User: The target is the DUF4833 domain-containing protein from Rhizomicrobium.

Target sequence: MFKSLALALLLAVPAMAATSKSEVKELDKIPRLHPEYPLPAEPNQVFYIERSSNSNTVIYAANLDKDGKLQKDEPITAFWRWYNVDGHKKSLNFVERMMAYGIKSVKHDGPNGSYSFKVAAMPERTLYIGLDAKGTPEVFTKFGNRWATISYIYLEVVDKGLMPDVPSLDLFGIDRENGKALHEHITRQ

Starting minibinder: MDFISFLRLAAVIFIEELKENGENPEESIEEFYKEMKYENKEYDGKMSDEEIERELDELFRELL

Co-folded model of the target and the binder:
Amino acid sequence: MFKSLALALLLAVPAMAATSKSEVKELDKIPRLHPEYPLPAEPNQVFYIERSSNSNTVIYAANLDKDGKLQKDEPITAFWRWYNVDGHKKSLNFVERMMAYGIKSVKHDGPNGSYSFKVAAMPERTLYIGLDAKGTPEVFTKFGNRWATISYIYLEVVDKGLMPDVPSLDLFGIDRENGKALHEHITRQ
Amino acid sequence: MDFISFLRLAAVIFIEELKENGENPEESIEEFYKEMKYENKEYDGKMSDEEIERELDELFRELL
């Protein structure tokens, strides 16, 4: 049963790649759209993806070597926390990796020695993972014209029979220059 | 979704990826078969390894 929901995001990849509309605004603080969901707190966590359908959450975490540097071949990894069941960690299956939550297109070409990458379901969105001045991993991207460190992403999932739809998503982050919360809302056109 | 439906969907995705990327297909196919056998056991374990292999072999023949 739980695997059916993960498969259901397969259709999101073409929709988010085709056409979309983006709106960016400042907020006083980053909201918890589902405060009843557990707040993830994993080692080296950089961001997470929540979904409207249930509390199971995909965690993105940095892979550091023994010197505290990002691993060159795999600087970031993703896994489930099945909060809707018992909170255990679970690997992404093949379909989830290839079509939804997997990490794609890793290149060591980002600002200040960061790595660029994409989430499989968001092929038009370049994200960057790097280390801050204290050696703490962070993921950043542009919200409109503003560089922001991502806190989390929220997916609206609508059940349309066999293949659920993702009509919109929200990104929440912190503006890297002024420290204000930023919200980007993306709608499939 | 039952496991055989998942298996068929995963196979279609895998074959499309092979056609697009041109990676060494023998190693990638072997790893894919192994992953599907693992996923079956995690799901309900009702297919045998041999049944999985036959289903995948048939799909590969049909989609070439």

Model: Every structure here, and every gain, loss or tie, is a computed estimate rather than a measurement.

User: Binder F6, in helix 1, rests against target N93 and V95. Is predicted binding lower or higher after F6->Q?

Model: Much lower. The variant has no reliable placement on the target. Glutamine is polar and flexible, and probably covers V95 less well than an aromatic ring.

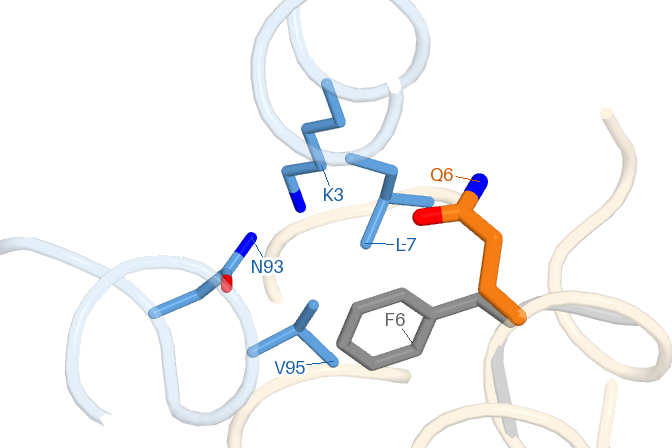
F6->Q on the starting pose near target N93 and V95, with the old side chain gray, the new one orange and target residues blue. These views use one predicted model apiece and draw its polar contacts as dashes; the text follows the consensus of the predictions, so the two can differ.

User: Binder I13, also in helix 1, nestles among target F94, V95, M98 and M99. Would I13->Y make the binder better?

Model: Probably not; it looks far worse, and the prediction settles on no clear binding mode. Tyrosine may be too bulky, and its hydroxyl too polar, for this greasy patch.

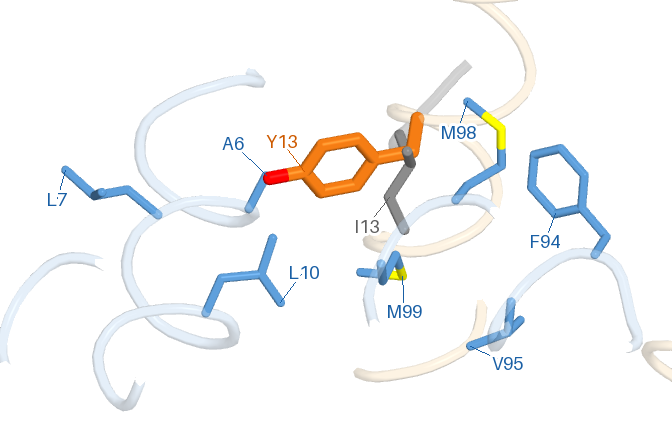
I13->Y with target F94, V95, M98 and M99.

User: In helix 1, binder L9 has no consistent contact, while E17 lies against target M98. If L9->E and E17->I went in, would the complex be more or less stable?

Model: Much less stable, by prediction, with the binder's position uncertain. A new charge beside the nonpolar face of helix 1 could be costly, but either change may be responsible.

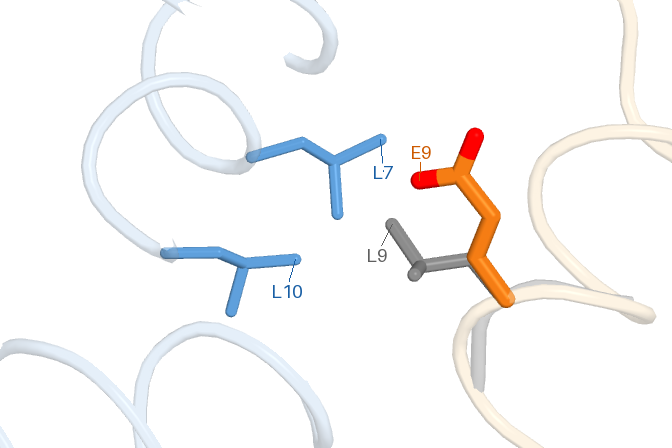
L9->E on the starting pose, near target L7 and L10.

User: Binder E35, in helix 2, touches target F94, hydrogen-bonds to its backbone and forms a salt bridge with target R97. Is predicted binding lower or higher with E35->D plus F6->L, at the ring beside target N93 and V95?

Model: Far lower, and no dependable complex emerges. Aspartate keeps the charge with less reach, and leucine stays nonpolar with less surface. Either shortfall might matter.

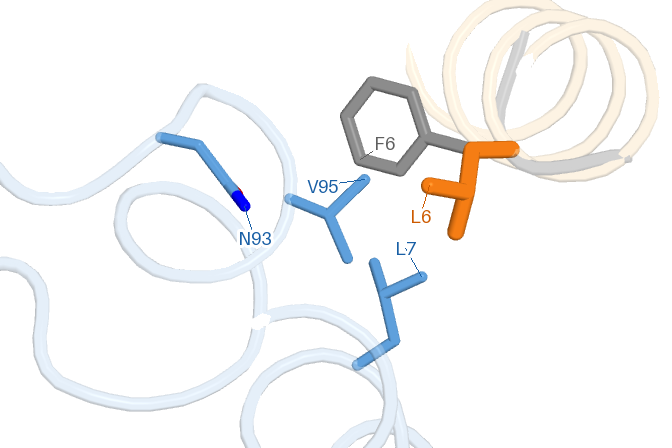
F6->L on the starting pose, near target N93 and V95.

User: Binder F32, in helix 2, presses against target F94. Would F32->L help, together with E35->T at the partner of target F94 and R97?

Model: Probably not; the model rates the pair far worse and cannot place the binder with confidence. Losing an aromatic contact or a salt bridge could each explain that.

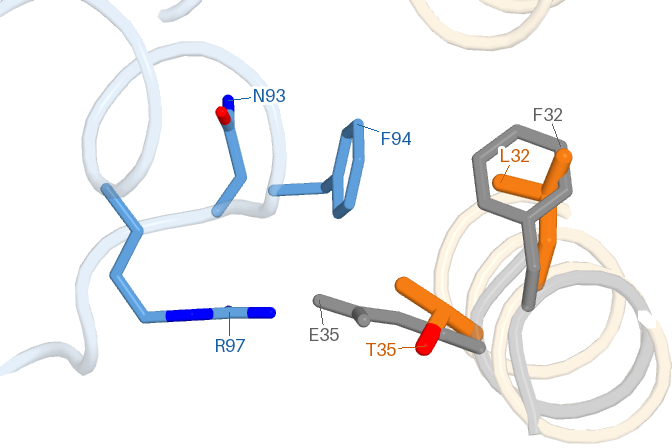
F32->L and E35->T on the starting pose, near target N93, F94 and R97.

User: If F32->D alone replaced that ring next to target F94, would the complex be more or less stable?

Model: The prediction is much less stable, with no convincing docked arrangement. A small, charged group likely makes a poor neighbour for F94, and may also weaken the binder's own core.

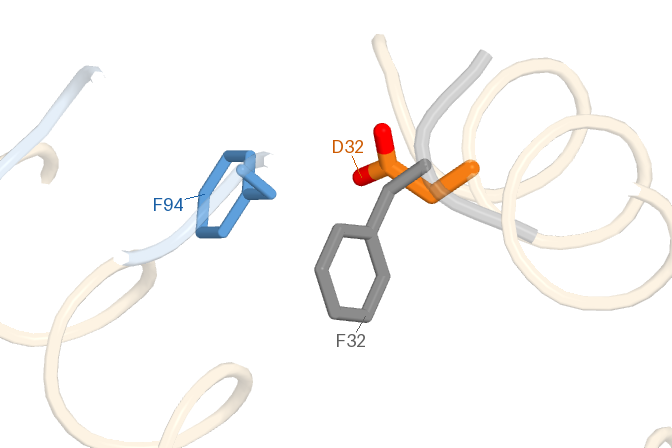
F32->D on the starting pose, beside target F94.

User: Binder E39, in helix 2, leans on target N93. Is predicted binding lower or higher after E39->R?

Model: Much lower, and the placement becomes unreliable. With target K90 and R97 in this region, an acidic side chain plausibly suits it better than a long, positive one.

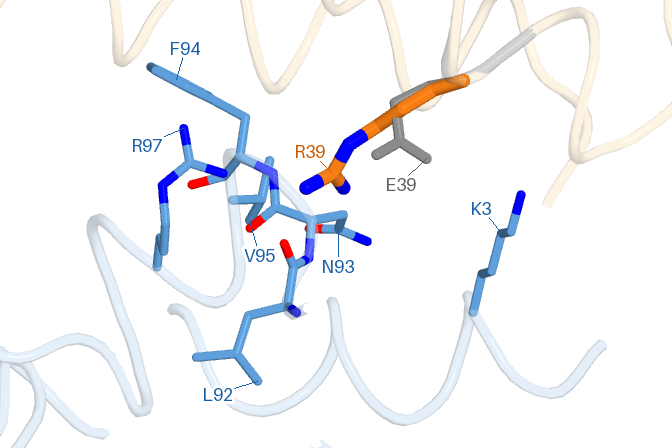
E39->R on the starting pose, near target N93, F94 and R97.

User: Binder F14, in helix 1, also meets target F94. Would F14->L improve the binder, combined with E35->I at the contact with target F94 and R97?

Model: Probably not; it looks far worse, with no trustworthy model of the complex. Leucine offers F94 less surface and isoleucine cannot form a salt bridge, though their effects can't be separated.

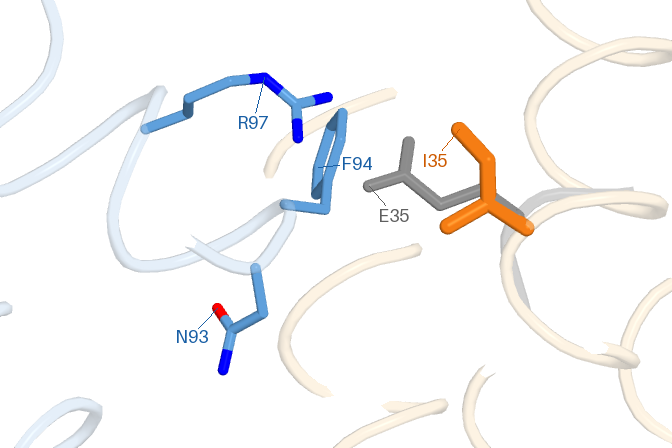
E35->I on the starting pose, near target N93, F94 and R97.

User: Binder E17 contacts target M98, and Y43 in helix 2 just grazes target M1. With E17->W and Y43->P, would the complex be more or less stable?

Model: Much less stable in the prediction, which leaves the docking unresolved. Tryptophan could crowd M98, or proline, lacking a backbone NH, could disrupt helix 2.

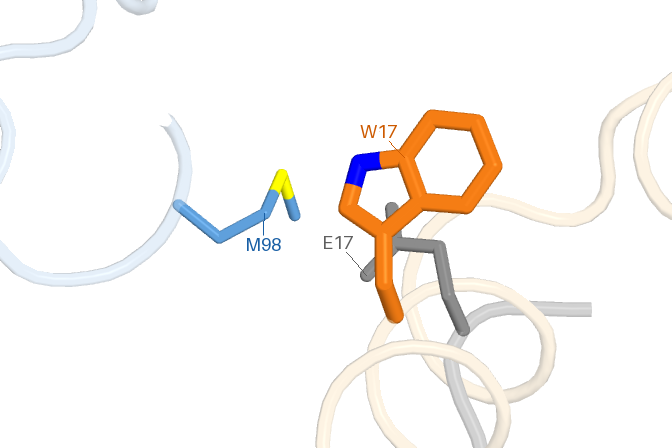
E17->W beside target M98.

User: Binder L18, in helix 1, makes no lasting contact with the target. Is predicted binding lower or higher after L18->F?

Model: Neither; essentially the same. F18 also stays clear of the target. Elsewhere, binder E26 and E27 gain salt bridges to target R97, and E26 meets target M98, yet these bring no net benefit. The starting design remains the current lead.

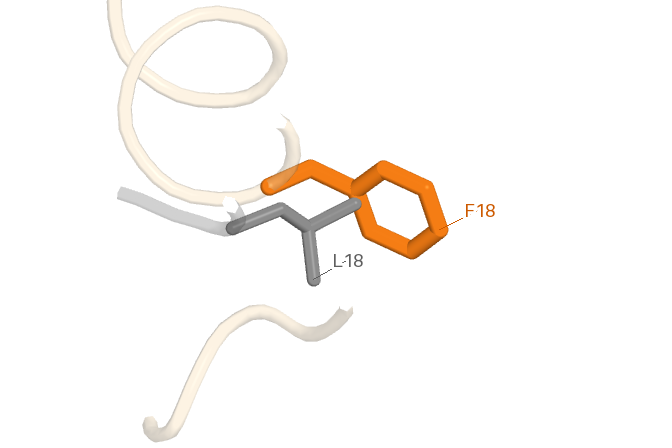
L18->F, with no target residue close enough to draw.

User: Back at binder E39, next to target N93, would E39->Q make the binder better?

Model: Probably not; it looks far worse, and no well-defined complex is predicted. Glutamine has nearly the same shape without the charge. Taken with the arginine result, this suggests the negative charge itself matters.

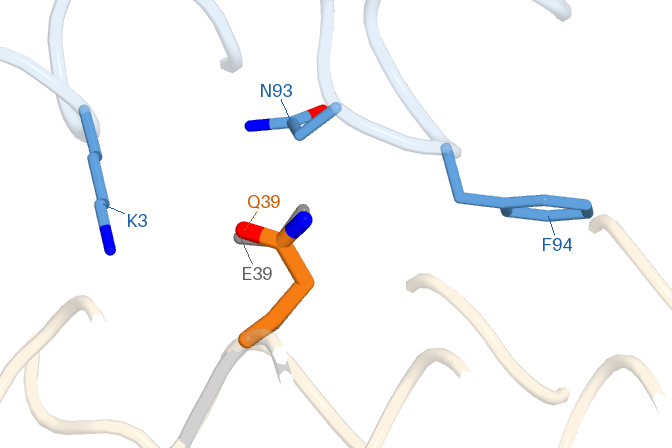
E39->Q on the starting pose, near target N93 and F94.

User: Binder M36, in helix 2, sits against target F94, while L63 in helix 3 has no regular target contact. Would M36->I with L63->F leave the complex more or less stable?

Model: Less stable, a plain predicted drop, and the binding mode is uncertain. Branched isoleucine may fit around F94 less well than flexible methionine, or the new ring may disturb the binder's fold.

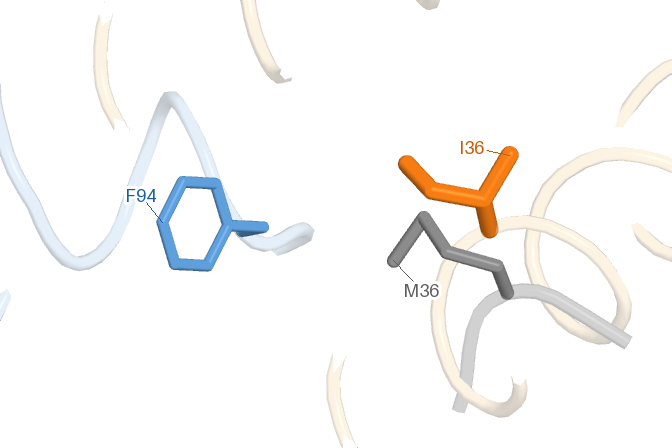
M36->I beside target F94.

User: Is predicted binding lower or higher after Y43->M, at the binder residue that brushes target M1?

Model: Much higher. M43 has no steady contact with the target, but the binder shifts and its L9 now lies against target V95. Removing the ring may allow a better seating, although the contacts don't fully explain so large a gain. This variant becomes the current lead.

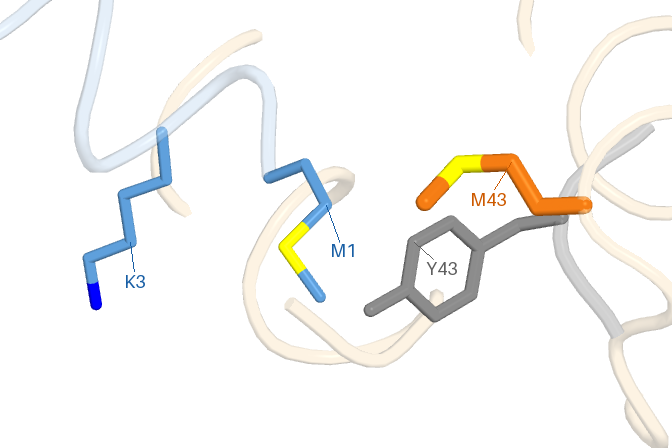
Y43->M near target M1 and K3.

User: In the current lead, binder E35 still touches target F94, bonds to its backbone and pairs with target R97. Would E35->Q make the binder better?

Model: Probably not; it is predicted to be far worse. The binder moves, and Q35 only skims F94 and R97, without the salt bridge or hydrogen bond. Since the size hardly changes, the missing charge is the likely cause.

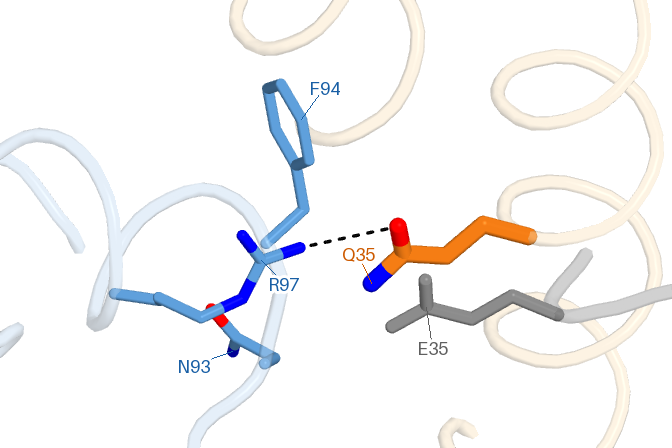
E35->Q with target N93, F94 and R97.

User: Binder F6 covers target N93 and V95, and A10 in helix 1 now touches target F94. If F6->M and A10->L went into the current lead, would the complex be more or less stable?

Model: Much less stable, as modelled, with no secure placement. Leucine may not fit where alanine sits so close to F94, and methionine gives up the ring. Either could account for the loss.

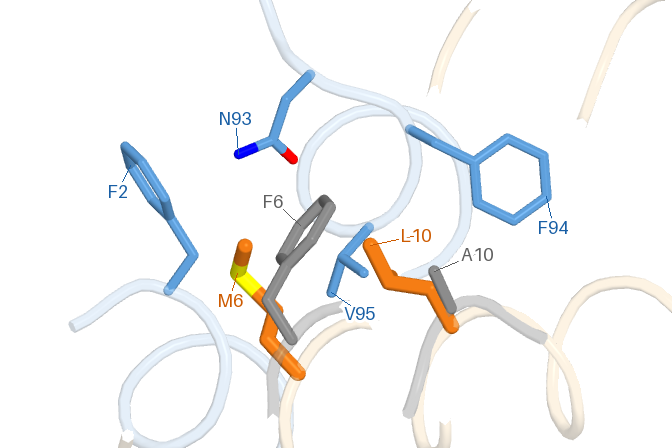
F6->M and A10->L on the current lead's pose, near target N93, F94 and V95.

User: Binder F14 contacts target F94, and E35 holds both F94 and R97. Is predicted binding lower or higher with F14->Y and E35->V?

Model: Far lower. The binder repositions, Y14 keeps only a glancing contact with F94, and V35 loses steady contact altogether. Binder E39 gains a hydrogen bond to the F94 backbone, which evidently doesn't compensate. Losing the salt bridge fits the E35->Q result, though the added hydroxyl may hurt too.

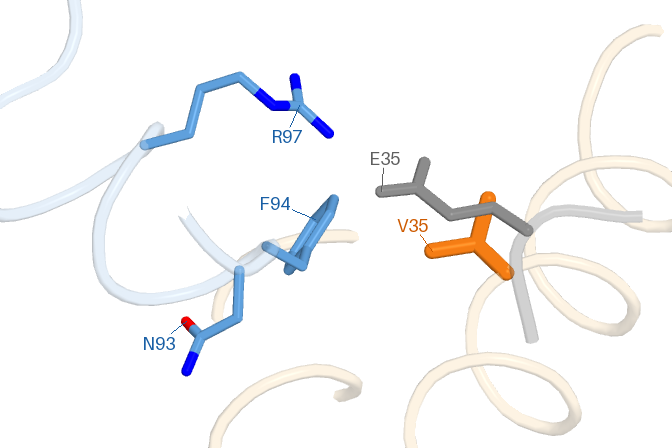
E35->V with target N93, F94 and R97.

User: Binder F6 lies over target N93 and V95, and E42 in helix 2 forms a salt bridge with target K90. Would F6->Y with E42->D make the binder better?

Model: Probably, yes; the predicted improvement is clear. Y6 keeps the ring's contacts and adds hydrogen bonds to N93 and the backbone of target F94 and V95. D42 retains the K90 salt bridge, and as the binder shifts, its E39 bonds to the F94 backbone. The hydroxyl is a plausible source of the gain, but neither change is tested alone. Both join Y43->M in the current lead.

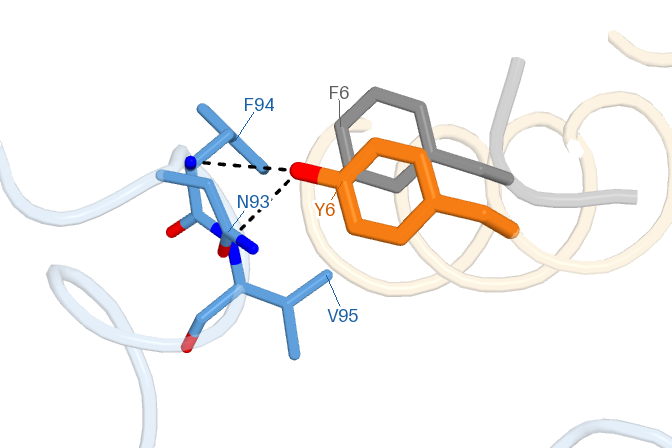
F6->Y with target N93, F94 and V95.

User: Which design is best overall?

Model: The one carrying F6->Y, E42->D and Y43->M. It is predicted to be far better than the start, with a confidently modelled interface.

Final sequence: MDFISYLRLAAVIFIEELKENGENPEESIEEFYKEMKYENKDMDGKMSDEEIERELDELFRELL

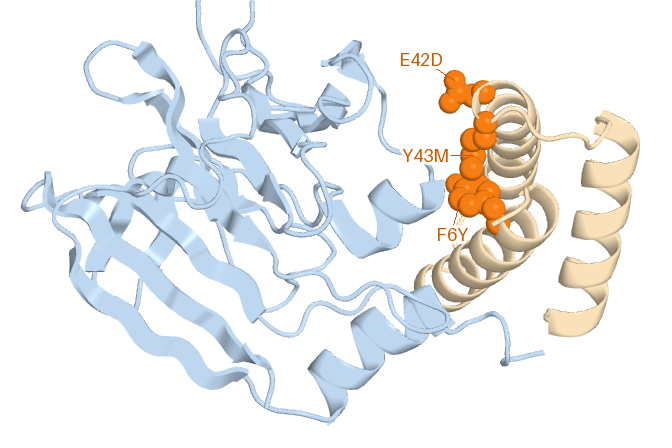
The whole final complex, with the target pale blue, the binder pale orange and side chains that differ from the start as orange spheres.

User: What does this target want from a binder?

Model: The predictions favor a snug nonpolar cradle for target F94, formed by binder A10, I13, F14, F32 and M36. I13 also reaches target V95, M98 and M99, while L9 meets target L5 and V95, and E17 lies against target M98. At binder position 6 they favor an aromatic ring, with tyrosine in the best design bonding to target N93 and the neighbouring backbone.

Around that patch they favor acidic binder residues: glutamate at 35 for target R97, glutamate at 39 beside target N93 and the F94 backbone, and aspartate or glutamate at 42 for target K90. At binder position 43, methionine does much better than tyrosine, apparently indirectly.

They argue against neutralizing binder E35 or E39, making position 39 positive, or putting tyrosine at 13, aspartate at 32 or glutamine at 6. Enlarging A10 or replacing F14 or M36 also looks risky, though that evidence comes only from paired changes.